# Substitutions in a minibinder against an NTP-PPase-like protein

The target was an NTP-PPase-like protein with this sequence: MLNELRNEIYDDAVKHGLWDEMLIWKLIATNEDFRKSGIADMITYASGDETRKNAIVALFLAMELRELIFAVDDVNHFREELADVIITALSAAGYLGIDIDKAVREKMEINRGREWRHGK

The starting minibinder had this sequence: GAEELADELLDADDDGKVDIFLKVLASDDDEFAKKFGAEIKKKAEERGEEFSERKLFIKVIERMNQ

Co-folded model of the target and the binder:
Amino acid sequence: MLNELRNEIYDDAVKHGLWDEMLIWKLIATNEDFRKSGIADMITYASGDETRKNAIVALFLAMELRELIFAVDDVNHFREELADVIITALSAAGYLGIDIDKAVREKMEINRGREWRHGK
Amino acid sequence: GAEELADELLDADDDGKVDIFLKVLASDDDEFAKKFGAEIKKKAEERGEEFSERKLFIKVIERMNQ
């Protein structure tokens, strides 16, 4: 179920250039706050491709979370931004080649087996 | 277009490469930028030359921080 939606979202993202390397460089170059951030440094200077891809995913999710935070006082806007967070996460799973159904189920089982704490 | 600019970039010295790359990065034309990036990679392979967008981007960032 999540894998099917992941495929649809990722294919559309690739079609629109979301994961295009040149456009990622443009994004960093045109956003001073991103250029100064630790995430942009990891994208630019990381020695391994896997670390760089993870940093790109983290940047994109951070951008969506920022929009969600700015929407907290508008129920309809918040719902839309929450959907965008999920869409971005599934697109990222496509980008990283993650079996997201399996990853989520395994993490849910791990979480059931330990004491729940705030955000952990 | 993108093909001619890619040849110009590959022919240029390091400072010229940075100038050309920065110009494309600063533009508002995403489709041109995508085509430009693809053309550079293609032409570098045809020439047997090593090319890394990331390494060039590092030089651009260093210029911008001066």
């Amino acid at each position: 179920m999540l894998n099917e939606l992941r495929n649809e979202i990722y294919d559309d993202a690739v079609k629109h250039g979301l994961w295009d390397e040149m456009l990622i460089w443009k994004l960093i170059a045109t956003n001073e706050d991103f250029r100064k951030s630790g995430i942009a440094d990891m994208i630019t200077y990381a020695s391994g491709d896997e670390t760089r891809k993870n940093a790109i995913v983290a940047l994109f999710l951070a951008m969506e979370l920022r929009e969600l935070i700015f929407a907290v006082d508008d129920v309809n806007h918040f719902r839309e931004e929450l959907a965008d967070v999920i869409i971005t996460a599934l697109s990222a799973a496509g980008y990283l080649g993650i079996d997201i159904d399996k990853a989520v189920r395994e993490k849910m089982e791990i979480n059931r087996g330990r004491e729940w704490r705030h955000g952990k | 277009g993108a093909e001619e600019l890619a040849d110009e970039l590959l022919d240029a010295d390091d400072d010229g490469k940075v100038d050309i790359f920065l110009k494309v990065l600063a533009s508002d034309d995403d489709e041109f930028a995508k085509k430009f990036g693809a053309e550079i990679k293609k032409k570098a392979e045809e020439r047997g030359e090593e090319f890394s967008e990331r390494k060039l981007f590092i030089k651009v960032i260093e210029r911008m921080n001066q």

Every structure and binding effect described here was predicted by computation rather than measured.

## Step 1: Phe21Leu and Arg54Tyr

The predicted effect of Phe21Leu with Arg54Tyr was, in short, far weaker binding. Binder Phe21, in helix 2, had rested against target Met22. Binder Arg54, in helix 4, had lain against target Trp25, Thr44 and Arg52 and hydrogen-bonded to the Thr44 backbone. The variant could not be placed reliably on the target, so its contacts were unknown and neither substitution could be singled out. The starting sequence remained the working design.

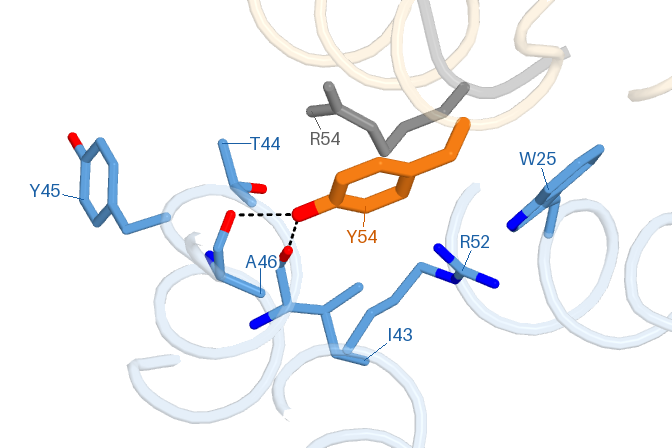
Arg54Tyr near target Trp25, Thr44 and Arg52, with the old side chain in gray, the new one in orange and target residues in blue. Only one of the repeated predictions is pictured each time, with dashes for its possible hydrogen bonds; some don't hold up in repeat predictions, and the text doesn't count them.

## Step 2: Arg54Leu

For Arg54Leu, predicted affinity went down. Leucine still met target Trp25 and Arg52, but it lost Thr44 and, having no polar tip, the hydrogen bond to that backbone. New contacts from binder Ile61, Glu62 and Met64 did not make up the difference. Arginine's reach and hydrogen bonding probably both mattered, and it was retained.

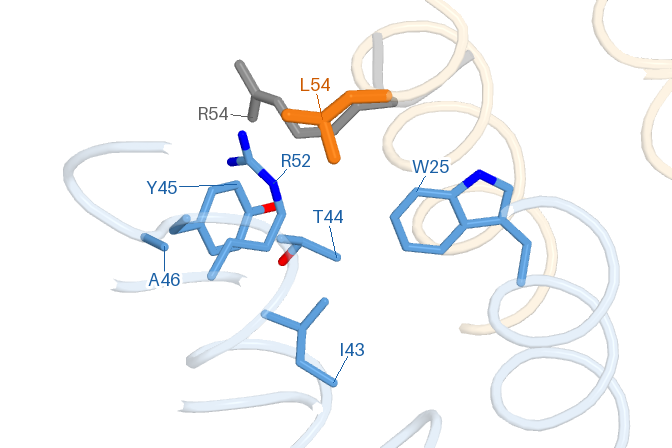
Arg54Leu beside target Trp25, Thr44 and Arg52.

## Step 3: Ala26Glu and Ile61Tyr

All told, the variant with Ala26Glu and Ile61Tyr was predicted to bind more strongly. Binder Ile61, in helix 4, had only grazed target Arg35 and Tyr45. Tyrosine settled among target Ile28, Arg35, Ala40, Thr44 and Tyr45, hydrogen-bonding to Asp41 and to the backbones of Arg35 and Asp41. A broad ring ending in a hydroxyl seemed well suited to this partly nonpolar, partly polar site.

Binder Glu26 merely brushed target Thr30, where alanine had made no lasting contact. Elsewhere, binder Arg54 gave up its packing against target Thr44 but added a hydrogen bond to the Ala46 backbone, and binder Glu62 bonded to target Tyr45. The tyrosine was the likelier source of the gain, although it was not tested alone. Both substitutions entered the working design.

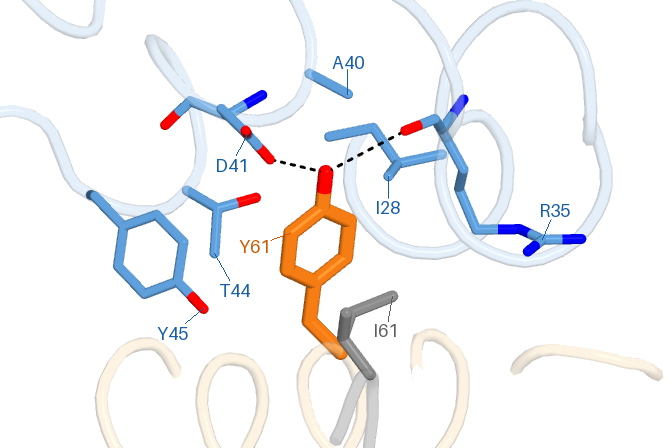
Ile61Tyr among target Ile28, Arg35, Ala40, Asp41, Thr44 and Tyr45.

## Step 4: Asp29Glu and Tyr61Ser

With Asp29Glu and Tyr61Ser present, the binder's hold was predicted to loosen. Serine kept a hydroxyl at binder position 61 but was too short to fill the site, leaving only a faint contact with target Tyr45. The binder's loop residue 29 also lost its marginal contact with target Lys26. Removal of the ring was the more plausible cause, though the pairing left this unproven. Neither substitution was kept.

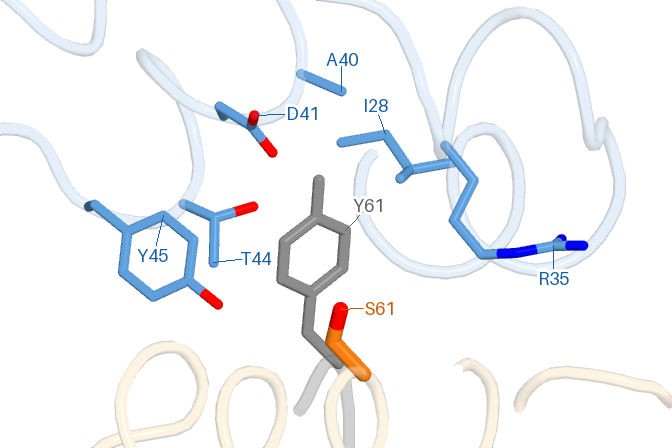
Tyr61Ser in the site around target Arg35, Asp41 and Tyr45.

## Step 5: Ala33Trp and Tyr61Lys

Ala33Trp and Tyr61Lys, applied to the working design, yielded a much looser predicted binder. No dependable model of the complex emerged. Binder Ala33, in helix 3, had sat against target Lys26, where tryptophan may have been too bulky. Lysine at 61 removed the ring and could have brought a positive charge near target Arg35. Either explanation was possible, and the pair was discarded.

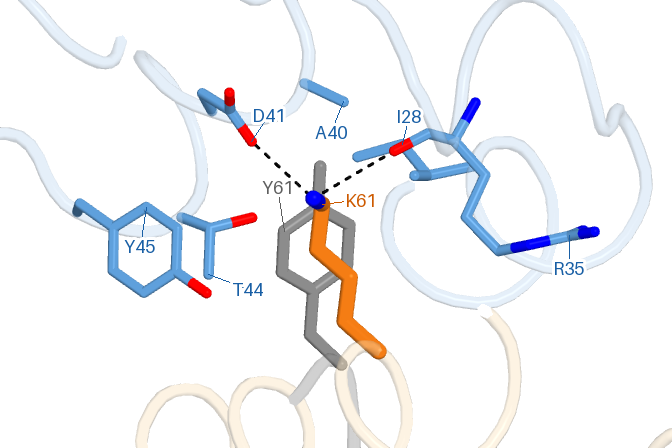
Tyr61Lys near target Ile28, Arg35, Asp41 and Tyr45.

## Step 6: Met64Gly

What Met64Gly did was lower the predicted affinity. Binder Met64, near the end of helix 4, had covered target Ala29 and Arg35, whereas glycine scarcely reached Arg35. A new hydrogen bond from binder Asn65 to that arginine did not compensate. The lost side-chain packing was the likely cause, perhaps compounded by glycine's tendency to fray helices. Methionine stayed.

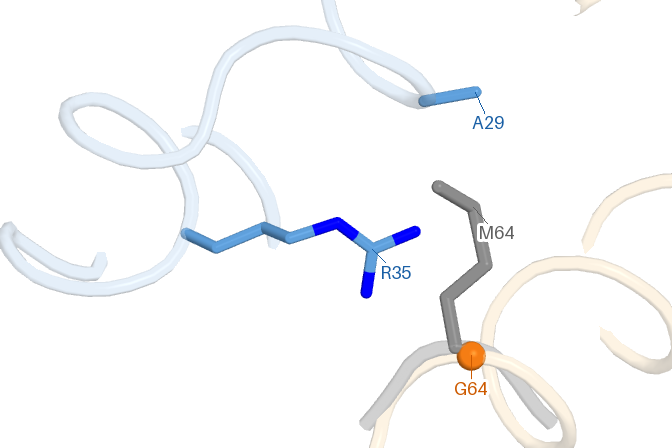
Met64Gly opposite target Ala29 and Arg35.

## Step 7: Asp30Asn and Phe57Leu

Summed up briefly, the prediction for Asp30Asn with Phe57Leu was far worse binding. Binder Phe57, in helix 4, had spanned target Trp25, Ile28 and Thr44, but the smaller leucine reached only Trp25. In helix 3, binder Asn30 lay against target Leu23 and Lys26 without the charge for aspartate's salt bridge to Lys26. Binder Glu53 also lost its contacts with target Met22 and Trp25. With both packing and charge altered, the cause was ambiguous, and the variant was set aside.

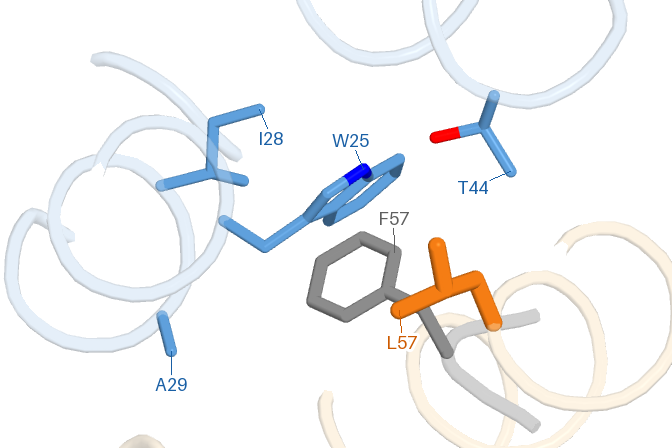
Phe57Leu facing target Trp25, Ile28 and Thr44.

## Step 8: Asp30Leu and Phe57Val

For Asp30Leu with Phe57Val, predicted affinity fell sharply. Valine, like leucine before it, retained only target Trp25. Binder Leu30 touched target Lys26 but formed no salt bridge, and binder Ala33 and Lys34 lost their contacts with target Lys26, Asp20 and Leu23. Aliphatic side chains seemed unable to cover the surface that phenylalanine had, but position 30 had again changed too. The working design was unaltered.

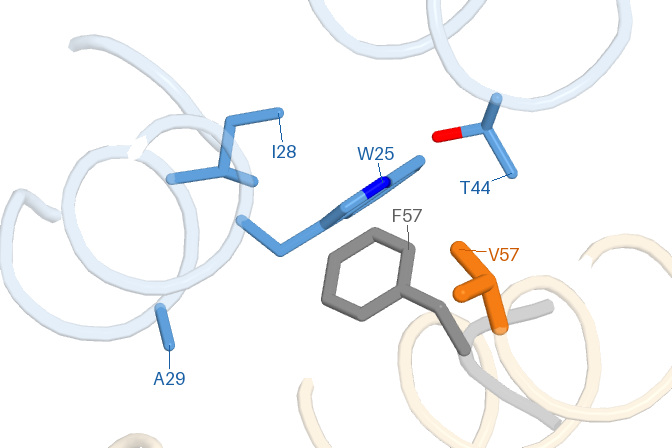
Phe57Val facing target Trp25, Ile28 and Thr44.

## Step 9: Met64Ser

Overall, the Met64Ser variant was predicted to bind more weakly. Serine made no persistent contact with the target, leaving Ala29 and Arg35 without methionine's cover. Since glycine and serine each cost predicted affinity on their own, this binder position probably needed a long, largely nonpolar side chain. Met64 was retained.

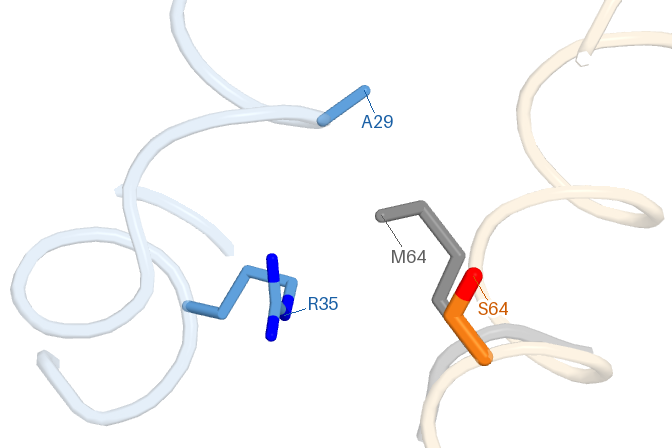
Met64Ser opposite target Ala29 and Arg35.

## Step 10: Glu53Asp and Asn65Asp

With Glu53Asp and Asn65Asp in place, the predicted hold stayed about the same. At binder position 53, in helix 4, aspartate kept the hydrogen bond to target Trp25 but no longer nestled against Met22 or Trp25. Its negative charge still lay near that of target Glu21, so the likely repulsion persisted. Binder Asp65 lost asparagine's glancing contact with target Arg35. The lost contacts appeared to matter little, and the pair was not adopted.

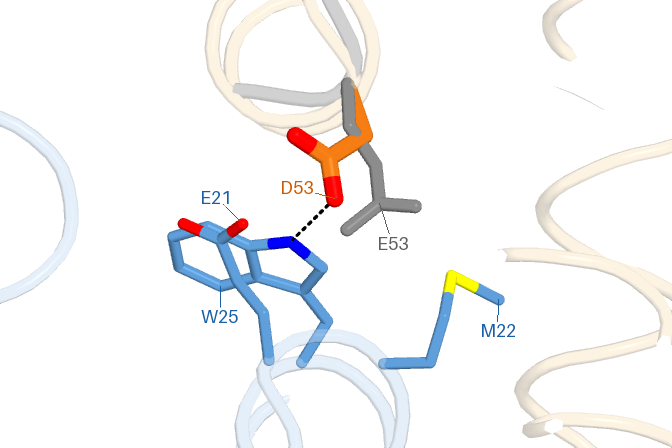
Glu53Asp beside target Glu21, Met22 and Trp25.

## Step 11: Glu62Arg

Glu62Arg, applied to this binder, gave predicted binding comparable to that of the working design. Binder Glu62, in helix 4, had hydrogen-bonded to target Tyr45, which arginine only skimmed. That bond was probably worth little, as is common where water can compete for both partners. Glutamate was left in place.

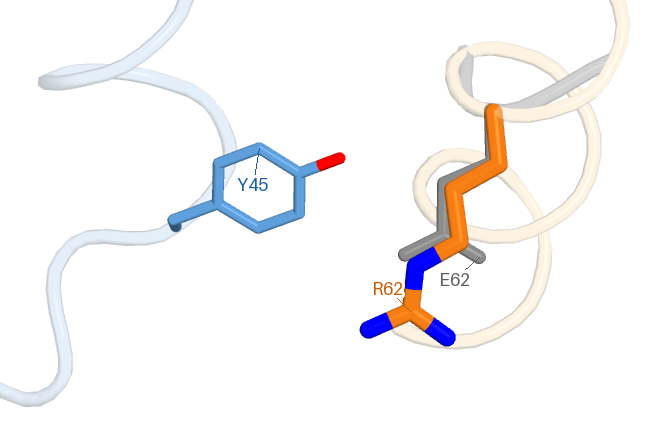
Glu62Arg next to target Tyr45.

## Step 12: Val24Thr

The effect of Val24Thr was to lower predicted affinity greatly. Binder Val24, in helix 2, had made only slight contact with target Met22 and Lys26, and threonine made none that lasted. Binder Glu53 also slipped away from its packing against target Met22 and Trp25. These changes did not explain so large a loss. Exchanging a methyl for a hydroxyl may have disturbed the binder's own hydrophobic packing. Valine stayed.

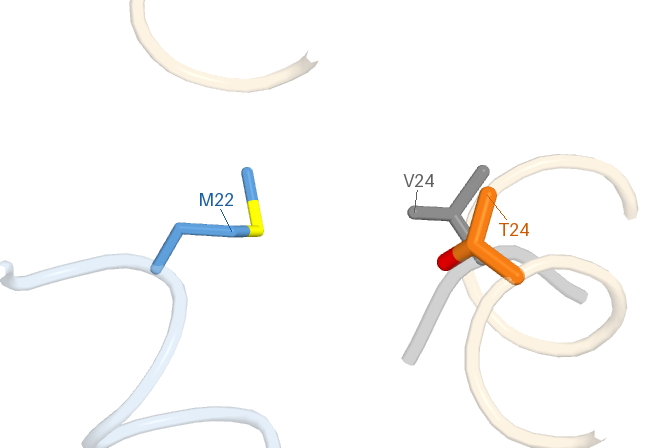
Val24Thr near target Met22.

## Step 13: Lys34Pro

In a word, Lys34Pro was predicted to be neutral. Binder Lys34, in helix 3, had lain along target Asp20 and Leu23, and proline kept only Leu23. Binder Ala33 shifted from target Lys26 to Met22, while binder Asp30 lost both its Leu23 contact and its salt bridge to Lys26. The salt bridge therefore seemed dispensable, which pointed toward Phe57 as the larger loss in steps 7 and 8. Proline was not carried forward.

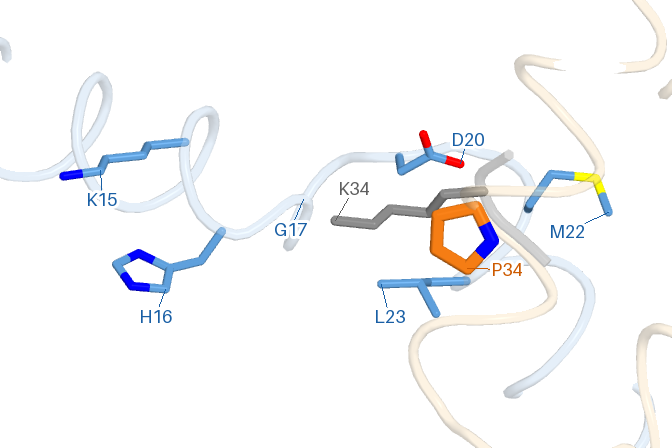
Lys34Pro near target Asp20, Met22 and Leu23.

## Step 14: Lys34Tyr and Arg54Lys

For Lys34Tyr with Arg54Lys, predicted affinity was essentially flat. Binder Tyr34 met target Gly17 and Asp20 and left Leu23. Binder Lys54 gave up the hydrogen bond to the target's Thr44 backbone, but kept the bond to the Ala46 backbone and the contact with Trp25. Like arginine, it sat near the positive charge of target Arg52. Lysine apparently preserved what leucine had lacked, a long chain ending in a hydrogen-bond donor. The working design did not change.

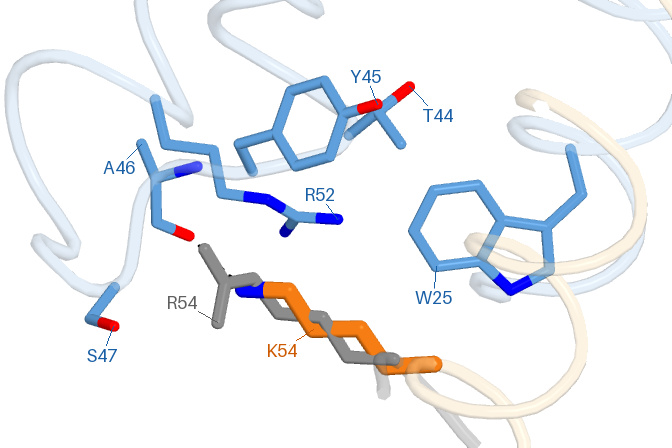
Arg54Lys beside target Trp25, Thr44, Ala46 and Arg52.

## Step 15: Glu53Lys

All told, the Glu53Lys variant was predicted to bind the target more strongly. Binder Glu53 had placed a negative charge close to target Glu21, and lysine formed a salt bridge there instead. It still lay against target Trp25, although the hydrogen bond to Trp25 and the Met22 contact were gone. Binder Phe21 also reached target Trp25, and binder Tyr61 pressed against target Asp41. Because aspartate had brought no gain in step 10, reversing the charge was the likely benefit. Lys53 joined the working design.

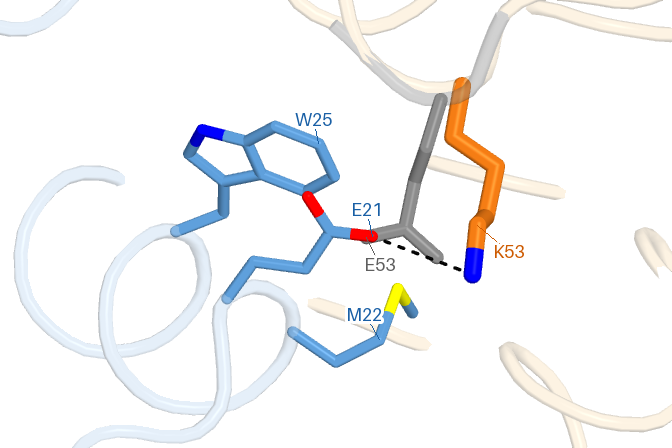
Glu53Lys beside target Glu21, Met22 and Trp25.

## Step 16: Leu25Glu and Phe57Met

Once Leu25Glu and Phe57Met were present, the predicted hold loosened drastically. The position of the binder on the target could no longer be trusted. Binder Leu25 had leaned on target Trp25 and Lys26, with a backbone hydrogen bond to Lys26, and binder Phe57 had also met target Trp25. Introducing a charge and removing a ring probably spoiled this hydrophobic cluster, though the share of each was unknown. Both substitutions were dropped.

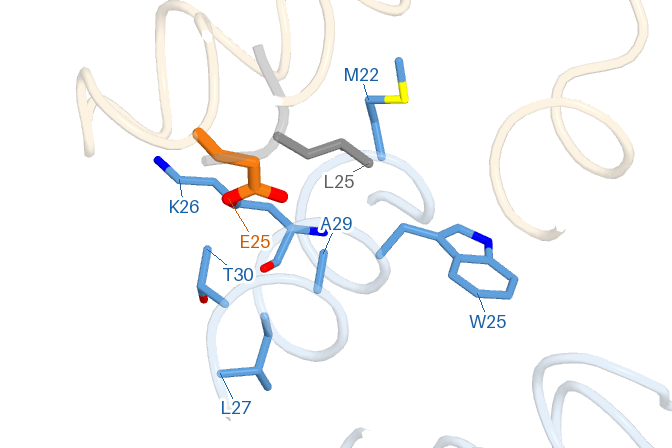
Leu25Glu near target Trp25, Lys26 and Ala29.

## Step 17: Gly37Ala

Gly37Ala, applied to the working design, yielded a roughly equivalent predicted binder. In binder helix 3, the added methyl turned a marginal contact with target Met22 into a firm one, and binder Leu25 and Ala33 also met Met22. However, binder Lys53 lost its salt bridge to target Glu21. The changes may have cancelled, or the benefit of Lys53 may have come mostly from removing a repulsion. Glycine was retained.

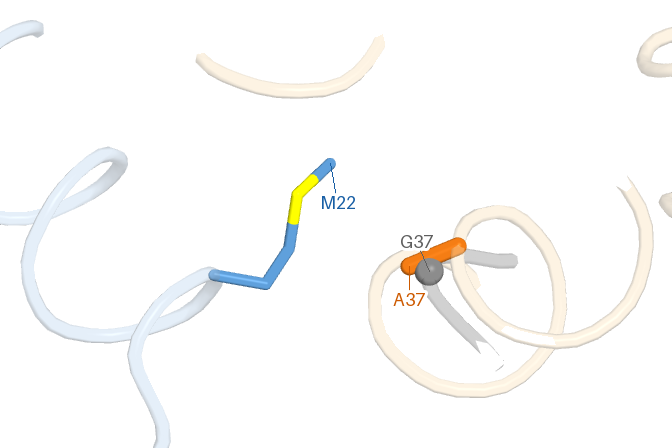
Gly37Ala next to target Met22.

## Step 18: Ser27Asp

What Ser27Asp did to the binder was cut its predicted affinity severely. Binder Ser27, in the loop after helix 2, had made a backbone hydrogen bond to target Lys26. An aspartate near that lysine might have seemed favorable, yet the variant had no convincing bound arrangement, and so no contacts to explain the loss. The larger, charged side chain may have distorted the loop. Serine stayed.

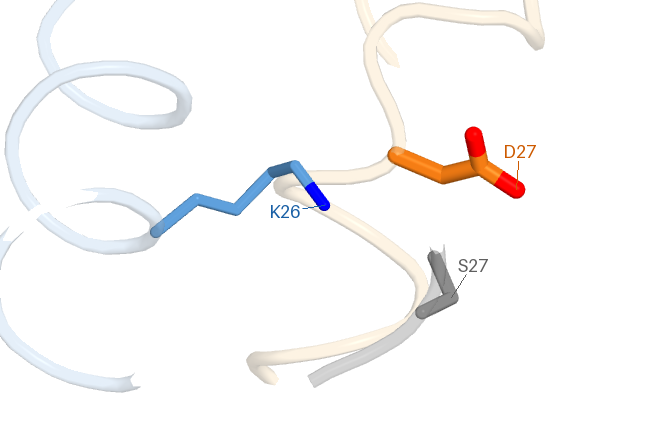
Ser27Asp near target Lys26, with the variant overlaid on the earlier design's pose.

## Step 19: Lys34Arg and Asn65Asp

The predicted effect of Lys34Arg with Asn65Asp was, in a word, neutral. Binder Arg34 kept lysine's contacts with target Asp20 and Leu23 and added Gly17, while binder Asp65 again lost touch with target Arg35. Both positions appeared tolerant, in agreement with the earlier variants. Neither substitution was adopted.

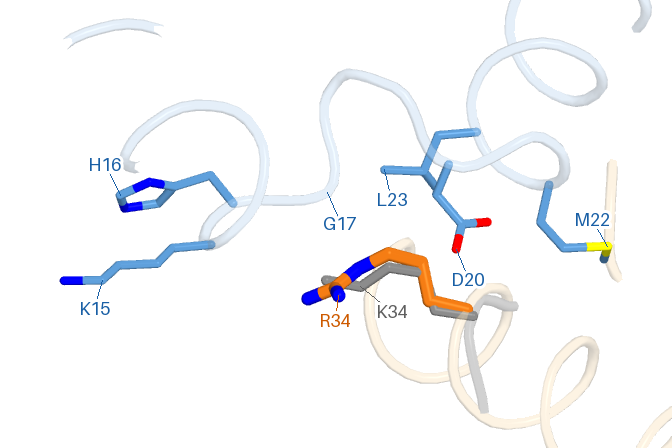
Lys34Arg near target Gly17, Asp20 and Leu23.

## The final design

The best design was the one reached in step 15, carrying Ala26Glu, Glu53Lys and Ile61Tyr. It was predicted to bind far better than the starting sequence, with a confidently modelled interface.

Its sequence was: GAEELADELLDADDDGKVDIFLKVLESDDDEFAKKFGAEIKKKAEERGEEFSKRKLFIKVYERMNQ

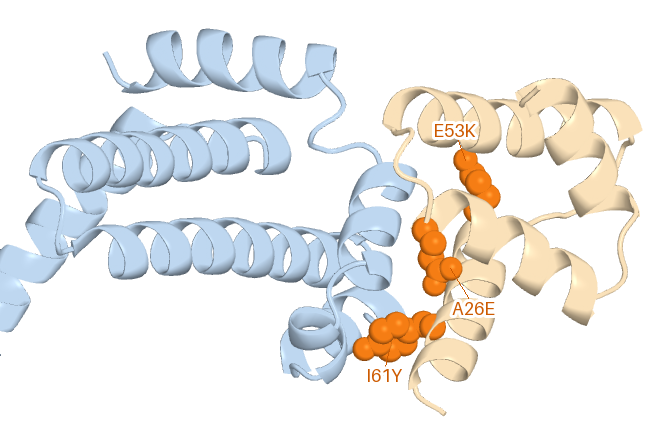
The final complex, with the target in pale blue, the binder in pale orange and the side chains that differ from the start as orange spheres.

## What this target wants from a binder

The predictions favored an interface carried largely by binder helix 4. They favored tyrosine at 61, filling the site around target Ile28, Thr44 and Tyr45 and hydrogen-bonding to Asp41, and phenylalanine at 57, spanning target Trp25, Ile28 and Thr44. Both preferences rested on paired substitutions. Single substitutions supported lysine at 53 opposite target Glu21, a long nonpolar residue such as methionine at 64 over target Ala29 and Arg35, and arginine at 54 reaching the target backbone around Thr44 and Ala46. Lysine also appeared to serve at 54.

In and just after binder helix 2, the predictions favored keeping Val24 and Ser27 and, on less direct evidence, the hydrophobic Phe21 and Leu25 against target Met22, Trp25 and Lys26. Binder positions 34, 37, 62 and 65 tolerated the changes tried without benefiting from them.

The features to avoid, by these predictions, were an acidic residue facing target Glu21, the loss of the ring at binder position 57 or 61, a very small residue at 64, leucine at 54, threonine at 24 and aspartate at 27.